# Designing a Minibinder Against a Bacterial ArsR-Type Protein

The target is a bacterial HTH arsR-type domain-containing protein, possibly a single domain of it. The binder is a helical protein of 74 residues.

Target sequence: MSNCSYVVGGIMEDNKLESCNCTIIHKDVVEKVRESIPDEEKLYDLADLFKAFSDSTRIKILCALFQDELCVCDLAALLNMTQSAISHQLRVLKSNRLVKFRRDGKVIYYSLADDHIKHIFNEGFKHIIE

Starting binder: SERVNMALMHFYVFFREVPEALAEAKRIARDPGLSDDEKVRRLREALAKEFARRAEENGGDPALLKMARKFAQQ

Predicted structure:
């Protein structure tokens, strides 16, 4: 019997809501899950990746780059921001390997680092609109 | 469909303040009578028109015209 009984305190729901009062730890499930957890380093790397997405300005920059590369001037104009502000955010995105750049004369063009970024956006967007 | 969602996302990011455009984009994206290719084509056409209109409202802004041309290219 896979059971976990909750003890819901009568009137103190905020402090004791959904406390698990199991007399049996679900050992089979816990051990199975423990063996499937990725290495701690990979979990930290993943957390850092999502932290880089955790900004509305950086999200807007990445979305603007979905179709093609853009220079800093174009990004600033599209987002109605200063070039300095855009450059700062691009440095953060580049250090997290979310964008790459190429130089063409005096102009630097930014683009998405790879196609995985579009897939991450799609899954996140699906989640919020479904 | 990922392609449809990506096109729709551009309306949320760039045209949130234009509720008629966003509503039409949602209608296109949710139309069960359209294939994904048709949805994407119509959404990209709508994006091109919205960017072009905004460019006109902003003195022919080159960055906005560039975006309009990118979406007009199917």
């Amino acid at each position: 019997m896979s059971n976990c009984s909750y003890v819901v305190g009568g009137i103190m729901e905020d402090n004791k809501l959904e406390s698990c009062n199991c007399t049996i730890i679900h050992k089979d499930v816990v051990e199975k899950v423990r063996e499937s957890i990725p290495d701690e380093e990979k979990l930290y790397d993943l957390a850092d990746l999502f932290k880089a997405f955790s900004d509305s300005t950086r999200i807007k920059i990445l979305c603007a780059l979905f179709q093609d590369e853009l220079c800093v001037c174009d990004l600033a104009a599209l987002l109605n921001m200063t070039q300095s502000a855009i450059s700062h955010q691009l440095r953060v995105l580049k250090s997290n390997r979310l964008v790459k750049f190429r130089r063409d004369g005096k102009v630097i063009y930014y683009s998405l680092a790879d196609d995985h970024i579009k897939h991450i956006f799609n899954e996140g967007f699906k989640h919020i609109i479904e | 469909s990922e392609r449809v969602n990506m096109a729709l996302m551009h309306f949320y990011v760039f045209f949130r303040e234009v509720p008629e455009a966003l509503a039409e984009a949602k209608r296109i994206a949710r139309d069960p009578g359209l294939s994904d290719d048709e949805k994407v084509r119509r959404l990209r056409e709508a994006l091109a028109k919205e960017f072009a209109r905004r460019a006109e409202e902003n003195g022919g802004d080159p960055a906005l015209l560039k975006m309009a041309r990118k979406f007009a290219q199917q």

## The site

The binder's helix 1 lies across a largely hydrophobic target surface formed by Cys63, Ala64, Phe66, Phe121 and Phe125, with polar His119 and Asn122 alongside. Helix 4 meets target Gln67, Asp68, Asp74 and Leu78, and helix 3 also reaches Gln67. All structures here, and all verdicts on binding, are computed rather than measured.

## Variant 1: M9L

Binder Met9, in helix 1, touches target Cys63, Phe66, Phe121 and Phe125. In silico, the M9L variant's affinity improves over the starting design, and the substitution is carried forward. Leucine keeps all these contacts except Phe66. Being less flexible, it may fill this hydrophobic patch at a lower entropic cost.

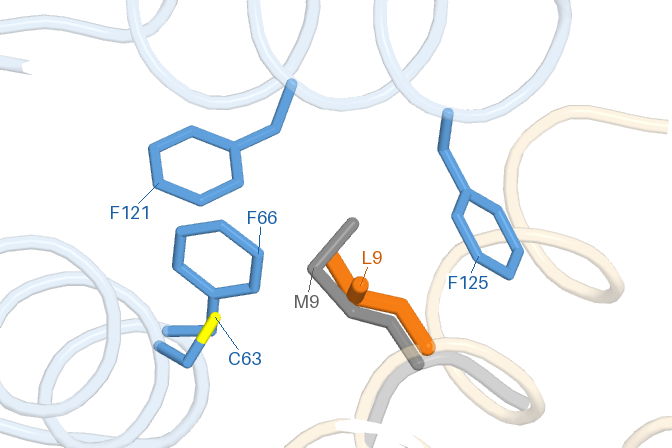
M9L beside target Cys63, Phe66, Phe121 and Phe125, with the old side chain gray, the new one orange and target residues blue. Throughout, dashed lines are the polar contacts of just the one model drawn; some don't hold up in repeat predictions, and the text doesn't count them.

## Variant 2: E2D and M6I

In helix 1, binder Glu2 hydrogen-bonds to target His119, while Met6 lies against target Phe66, Phe121, Asn122 and Phe125. With both substitutions, the binder is a weaker predicted hit than the running best. Asp2 bonds to target Asn122 instead, and Ile6 retains only Phe66. Both replacements may lack the necessary reach.

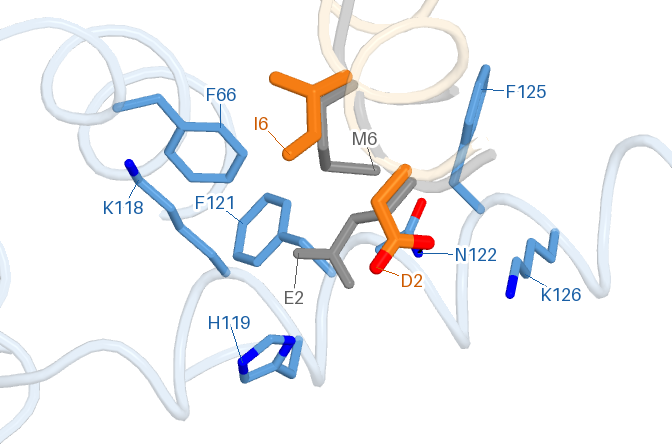
E2D and M6I near target Phe66, His119, Phe121, Asn122 and Phe125.

## Variant 3: A63Q

Binder Ala63, in helix 4, sits against target Asp74 and Leu78. With A63Q, modelled binding drops sharply. Glutamine touches target Asp74 and Ala77 but loses Leu78, suggesting that only a small side chain lets the helix sit close.

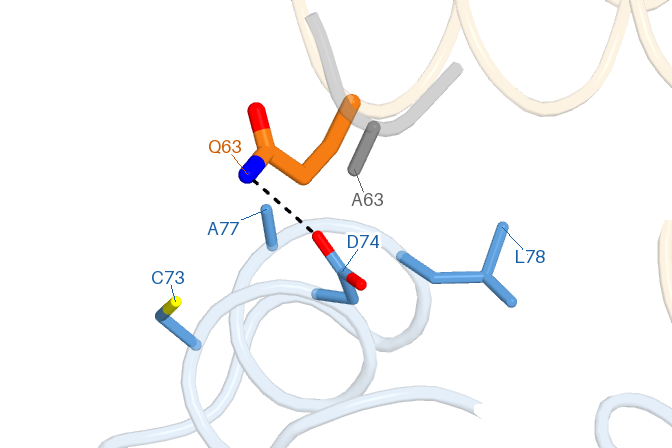
A63Q near target Asp74, Ala77 and Leu78.

## Variant 4: R16P and K70L

Binder Arg16, in a loop, has no lasting target contact, while Lys70 in helix 4 forms a salt bridge with target Asp68. Edited at both positions, the binder is expected to bind more strongly, and both substitutions are kept.

Binder Leu70 still touches Asp68, and binder Lys66 gains a hydrogen bond to the backbone of target Glu69. Pro16 makes no steady contact but may stiffen the loop. Either substitution could be responsible.

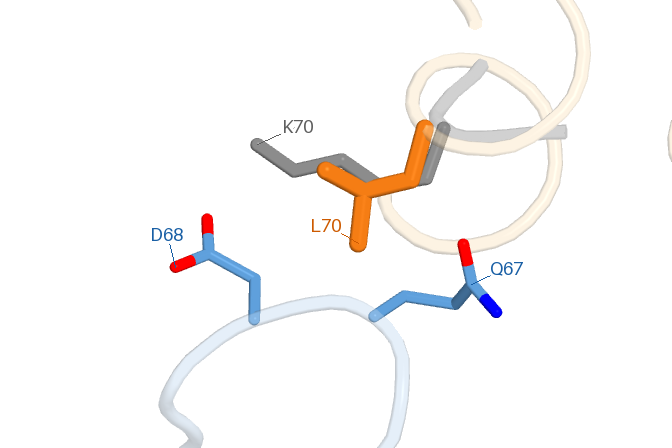
K70L near target Gln67 and Asp68.

## Variant 5: A63Q and L64D

Binder Ala63 and its helix 4 neighbor Leu64 both touch target Leu78. Altering them greatly loosens the predicted grip. No reliable bound arrangement emerges, so there are no new contacts to interpret. Plausibly, a negative charge beside a hydrophobic residue compounds the bulk at position 63.

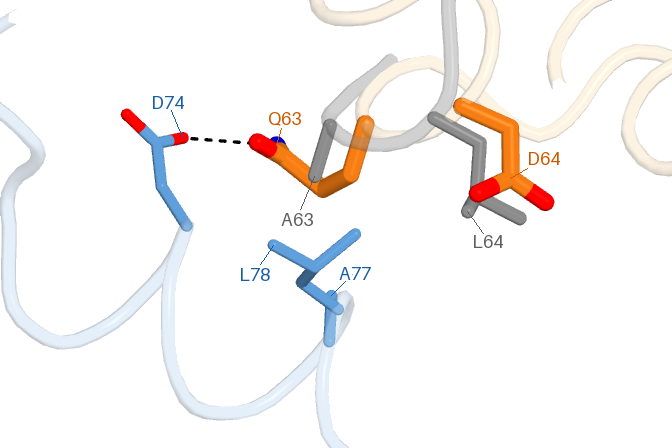
A63Q and L64D with target Asp74, Ala77 and Leu78.

## Variant 6: A63Q and F71Y

Binder Ala63 meets target Asp74 and Leu78, and Phe71, further along helix 4, meets target Gln67. This variant is predicted to underperform the running best. Tyr71 preserves its contact, whereas Gln63 again trades Leu78 for Ala77, making glutamine the likelier cause.

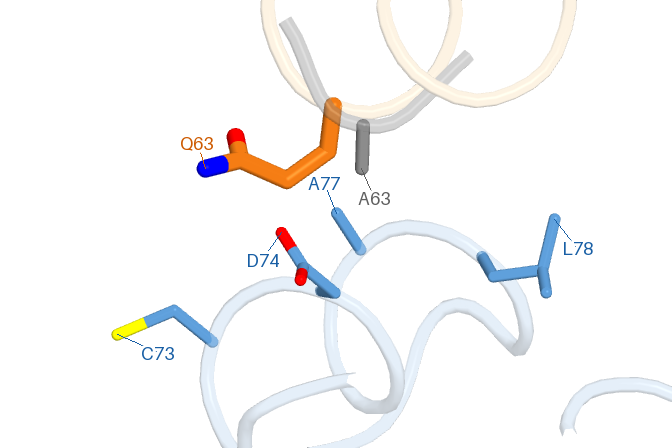
A63Q with target Cys73, Asp74, Ala77 and Leu78.

## Variant 7: A63Q, K66R and F71Y

The same pair is joined by a substitution at binder Lys66, which salt-bridges to target Asp74 and contacts target Glu69 and Leu70. Computed affinity declines steeply relative to the running best. Arg66 keeps the salt bridge but loses both of those loop contacts, which may add to the cost of Gln63.

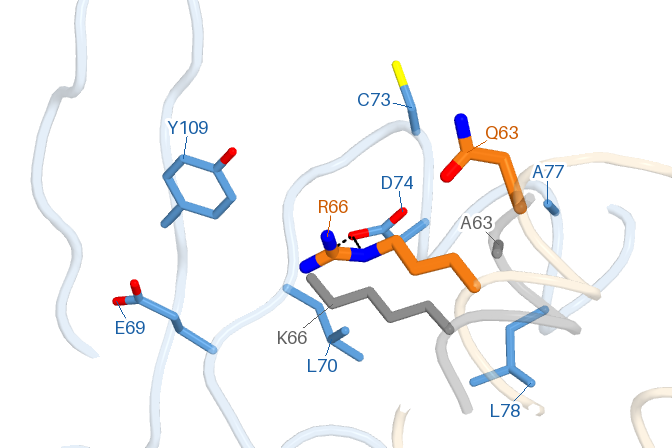
K66R and A63Q near target Glu69, Leu70, Asp74 and Leu78.

## Variant 8: A7N

Binder Ala7 belongs to helix 1 but has no persistent contact with the target. The A7N variant is a comparable predicted hit to the running best and is not adopted. Asparagine also stays out of the interface, which probably explains the tolerance.

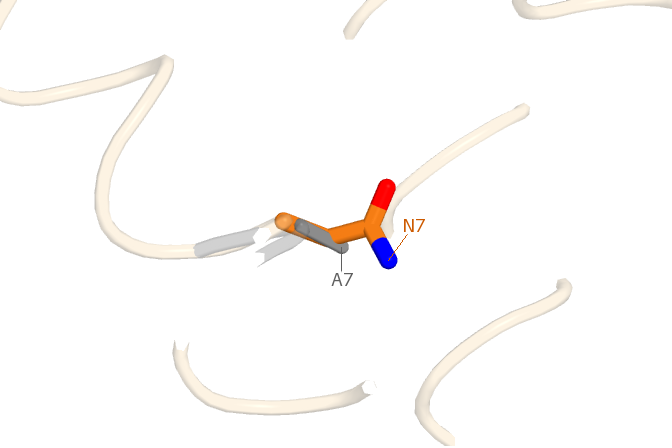
A7N, with no target residue close enough to draw.

## Variant 9: L9M and H10Y

Binder Leu9 occupies the hydrophobic patch, while His10 touches target Cys63 and Phe66 and hydrogen-bonds to the Cys63 backbone. With these substitutions, modelled binding falls markedly. Met9 regains Phe66 and Tyr10 keeps histidine's contacts, although binder Met6, Leu64 and Lys66 lose some of theirs. Undoing M9L probably contributes, and tyrosine's bulk may too.

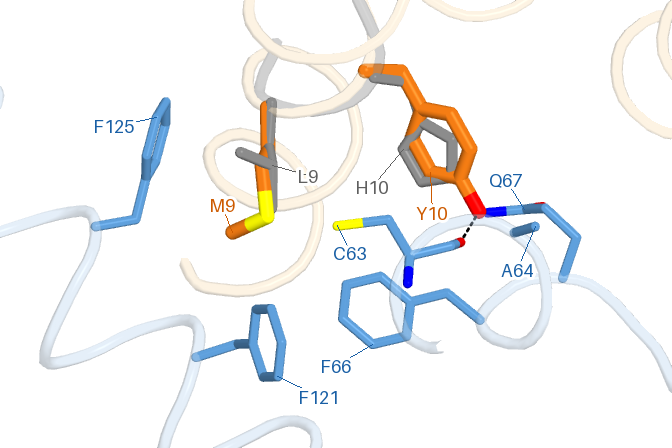
L9M and H10Y near target Cys63, Phe66, Phe121 and Phe125.

## Variant 10: A63Q

Binder Ala63, against target Asp74 and Leu78, is now replaced alone in the design containing Pro16 and Leu70. The result is expected to bind less strongly. Glutamine touches only target Ala77, and binder Leu64 and Lys66 lose contacts, consistent with a displaced helix 4.

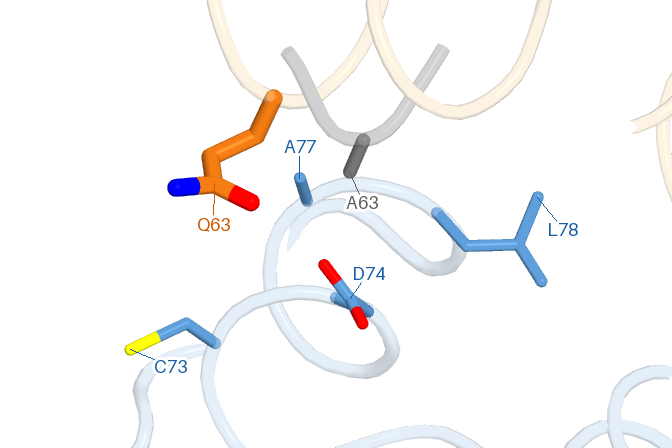
A63Q beside target Asp74, Ala77 and Leu78.

## Variant 11: E2T

Binder Glu2 hydrogen-bonds to target His119 and rests against Asn122. E2T loosens the predicted grip. Threonine, like aspartate earlier, bonds to Asn122 instead. This isolated substitution suggests that the replacement bond does not make up for losing His119.

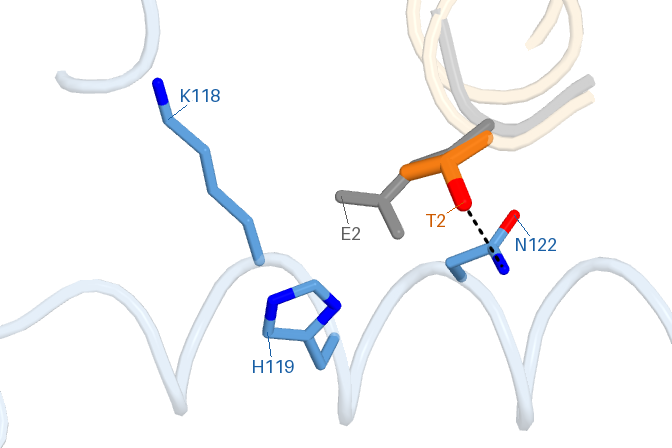
E2T near target Lys118, His119 and Asn122.

## Variant 12: E2Y, M6S and F71H

Binder Glu2 engages target His119, Met6 the target's phenylalanine cluster, and Phe71 target Gln67. The variant is predicted to fall far short of the running best. His71 retains Gln67, but Tyr2 loses His119, Ser6 reaches only Phe66, and binder Asn5 loses target Asn122 and Phe125. The start of helix 1 appears poorly anchored.

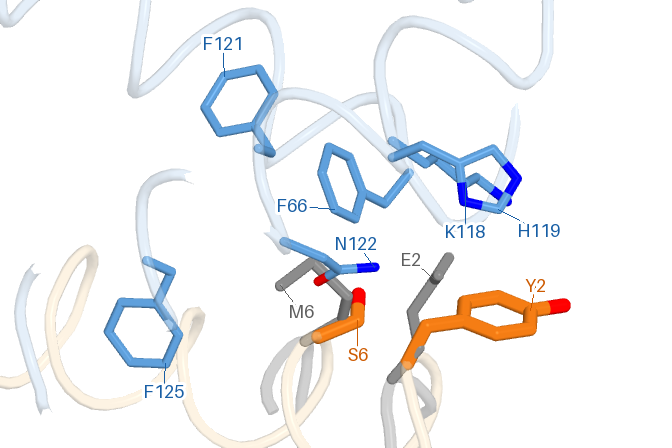
M6S and E2Y near target Phe66, His119, Phe121, Asn122 and Phe125.

## Variant 13: L70Y

Binder Leu70 rests against target Asp68. In silico, L70Y greatly reduces affinity relative to the running best. Tyrosine touches both target Gln67 and Asp68, so the contacts do not explain the loss. Its large ring may fit this loop awkwardly.

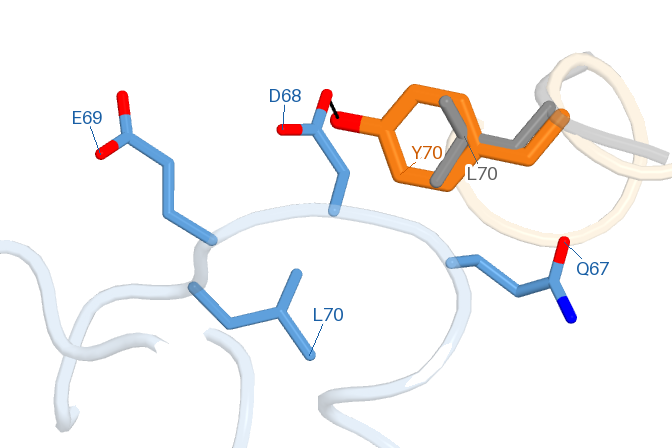
L70Y near target Gln67, Asp68, Glu69 and Leu70.

## Variant 14: H10I, R69E and F71Y

Binder His10 bonds to the backbone of target Cys63, Arg69 in helix 4 has no stable target contact, and Phe71 touches target Gln67. With these substitutions, modelled binding rises, and all three are carried forward.

Ile10 gives up the hydrogen bond but stays against target Cys63 and Phe66, while binder Leu9 gains Phe66 and Phe14 gains Cys63. Binder Glu69 remains outside the interface, and Tyr71 keeps Gln67. Better hydrophobic packing along helix 1 is plausible, but no single substitution can be credited.

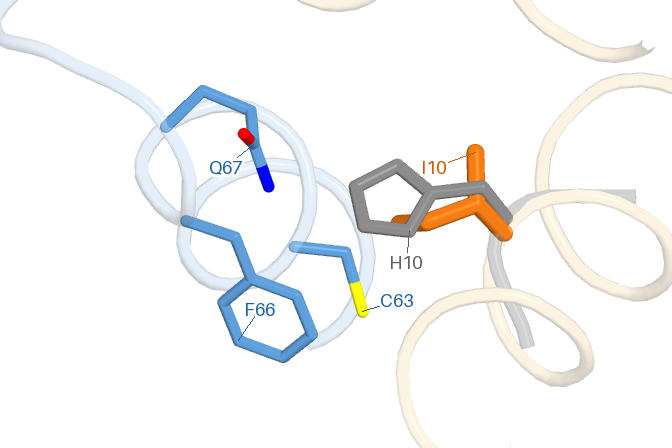
H10I near target Cys63, Phe66 and Gln67.

## Variant 15: F51N

Binder Phe51, in helix 3, only grazes target Leu78. With F51N, the binder is expected to bind far less strongly, and it cannot be placed reliably on the target. So slight a contact hardly explains this. Phenylalanine may instead support the binder's own hydrophobic core.

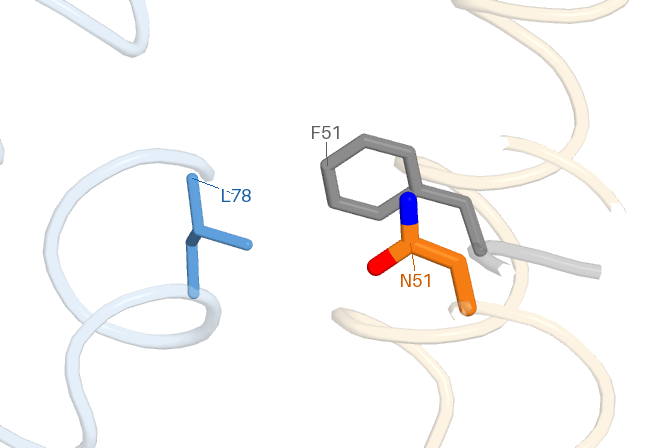
F51N with target Leu78.

## Variant 16: E2L, I10F and M67L

Binder Glu2 bonds to target His119, Ile10 touches target Cys63 and Phe66, and Met67 in helix 4 touches target Leu78. Altering all three greatly loosens the predicted grip.

Leu2 loses the hydrogen bond, and Phe10 shifts to target Ala64, Gln67 and Leu78. Leu67 adds target Asp74, while binder Ala63 loses its contacts. The larger ring at position 10 may disturb the fit, though its effect is not isolated.

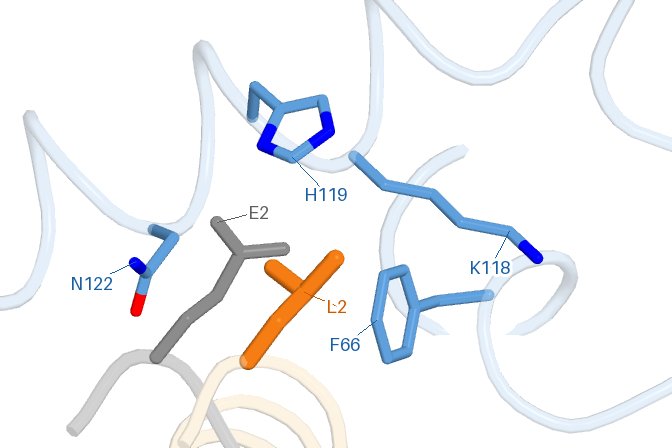
E2L near target Phe66, Lys118, His119 and Asn122.

## Variant 17: E2T, Y12V and R44N

Binder Glu2 bonds to target His119, Tyr12 in helix 1 touches target Phe125, and Arg44 in helix 3 hydrogen-bonds to target Gln67. This variant is predicted to trail the running best. Thr2 switches its bond to target Asn122, Val12 retains Phe125, and Asn44 scarcely reaches Gln67. E2T is unfavorable alone, so the effects of the others remain uncertain.

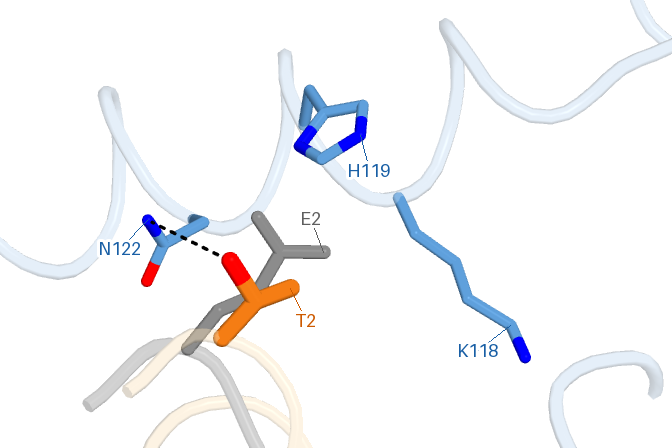
E2T beside target Lys118, His119 and Asn122.

## Variant 18: E2L and F14L

Binder Glu2 contacts target His119 and Asn122, while Phe14 in helix 1 spans target Cys63, Ala64, Leu78 and Leu79. Computed affinity declines relative to the running best. Leu2 touches His119 without a hydrogen bond, and Leu14 meets only target Lys60. Both losses probably matter.

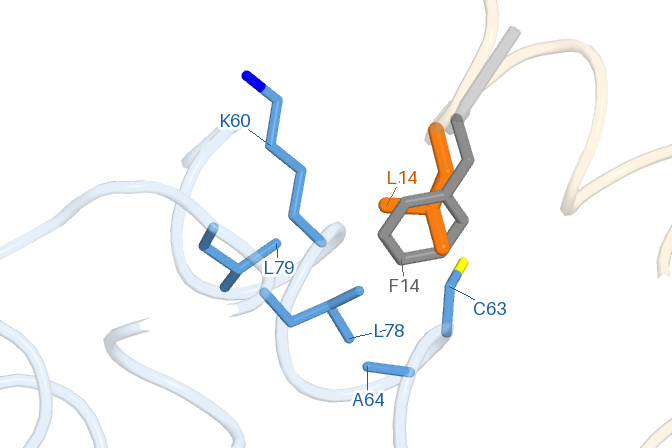
F14L near target Lys60, Cys63, Ala64, Leu78 and Leu79.

## Variant 19: A63Q and K66R

Binder Ala63 meets target Asp74 and Leu78, and Lys66 meets target Leu70 and Asp74. With both substitutions, the binder is a much weaker predicted hit than the running best. The salt bridge survives, but Gln63 loses Leu78 and Arg66 loses target Leu70, again suggesting that larger side chains fit poorly here.

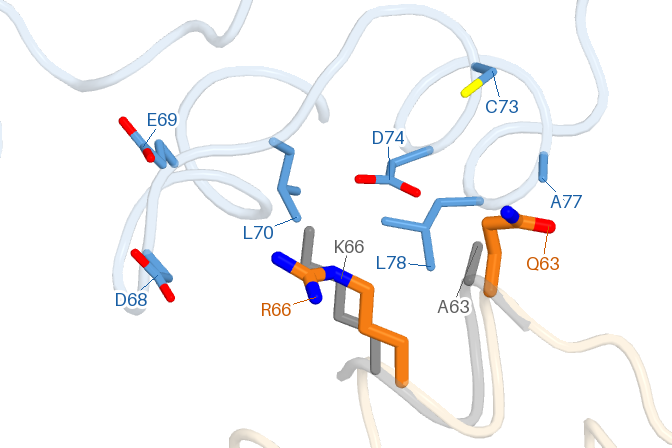
A63Q and K66R near target Leu70, Asp74, Ala77 and Leu78.

## The best design

Variant 14 is the best overall, carrying M9L, H10I, R16P, R69E, K70L and F71Y. It is predicted to bind far better than the starting design, and its interface is modelled with confidence.

Final binder: SERVNMALLIFYVFFPEVPEALAEAKRIARDPGLSDDEKVRRLREALAKEFARRAEENGGDPALLKMAELYAQQ

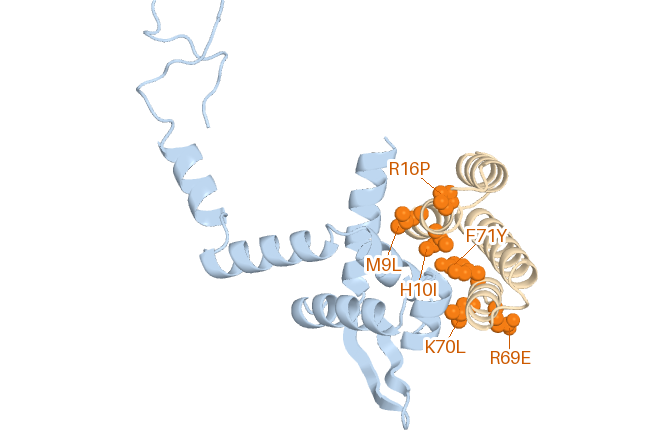
The final complex, with the target pale blue, the binder pale orange and the changed side chains as orange spheres.

## What this target wants

Along binder helix 1, the predictions favor hydrophobic side chains matched to the target surface around Cys63, Phe66, Phe121 and Phe125. Leucine at position 9 has direct support. Combined substitutions point to a long methionine at 6, isoleucine rather than a large aromatic at 10, and phenylalanine at 14. Position 2 favors glutamate, which can reach and hydrogen-bond to target His119.

On binder helix 4, the predictions favor a small alanine at 63 against target Asp74 and Leu78, and leucine over tyrosine at 70. Less directly, they support lysine at 66, paired with target Asp74. Either phenylalanine or tyrosine at 71 maintains contact with target Gln67.

The changes to avoid, on these predictions, are glutamine at 63, shorter side chains at 2 and 6, and a polar replacement for binder Phe51, which appears important despite hardly meeting the target.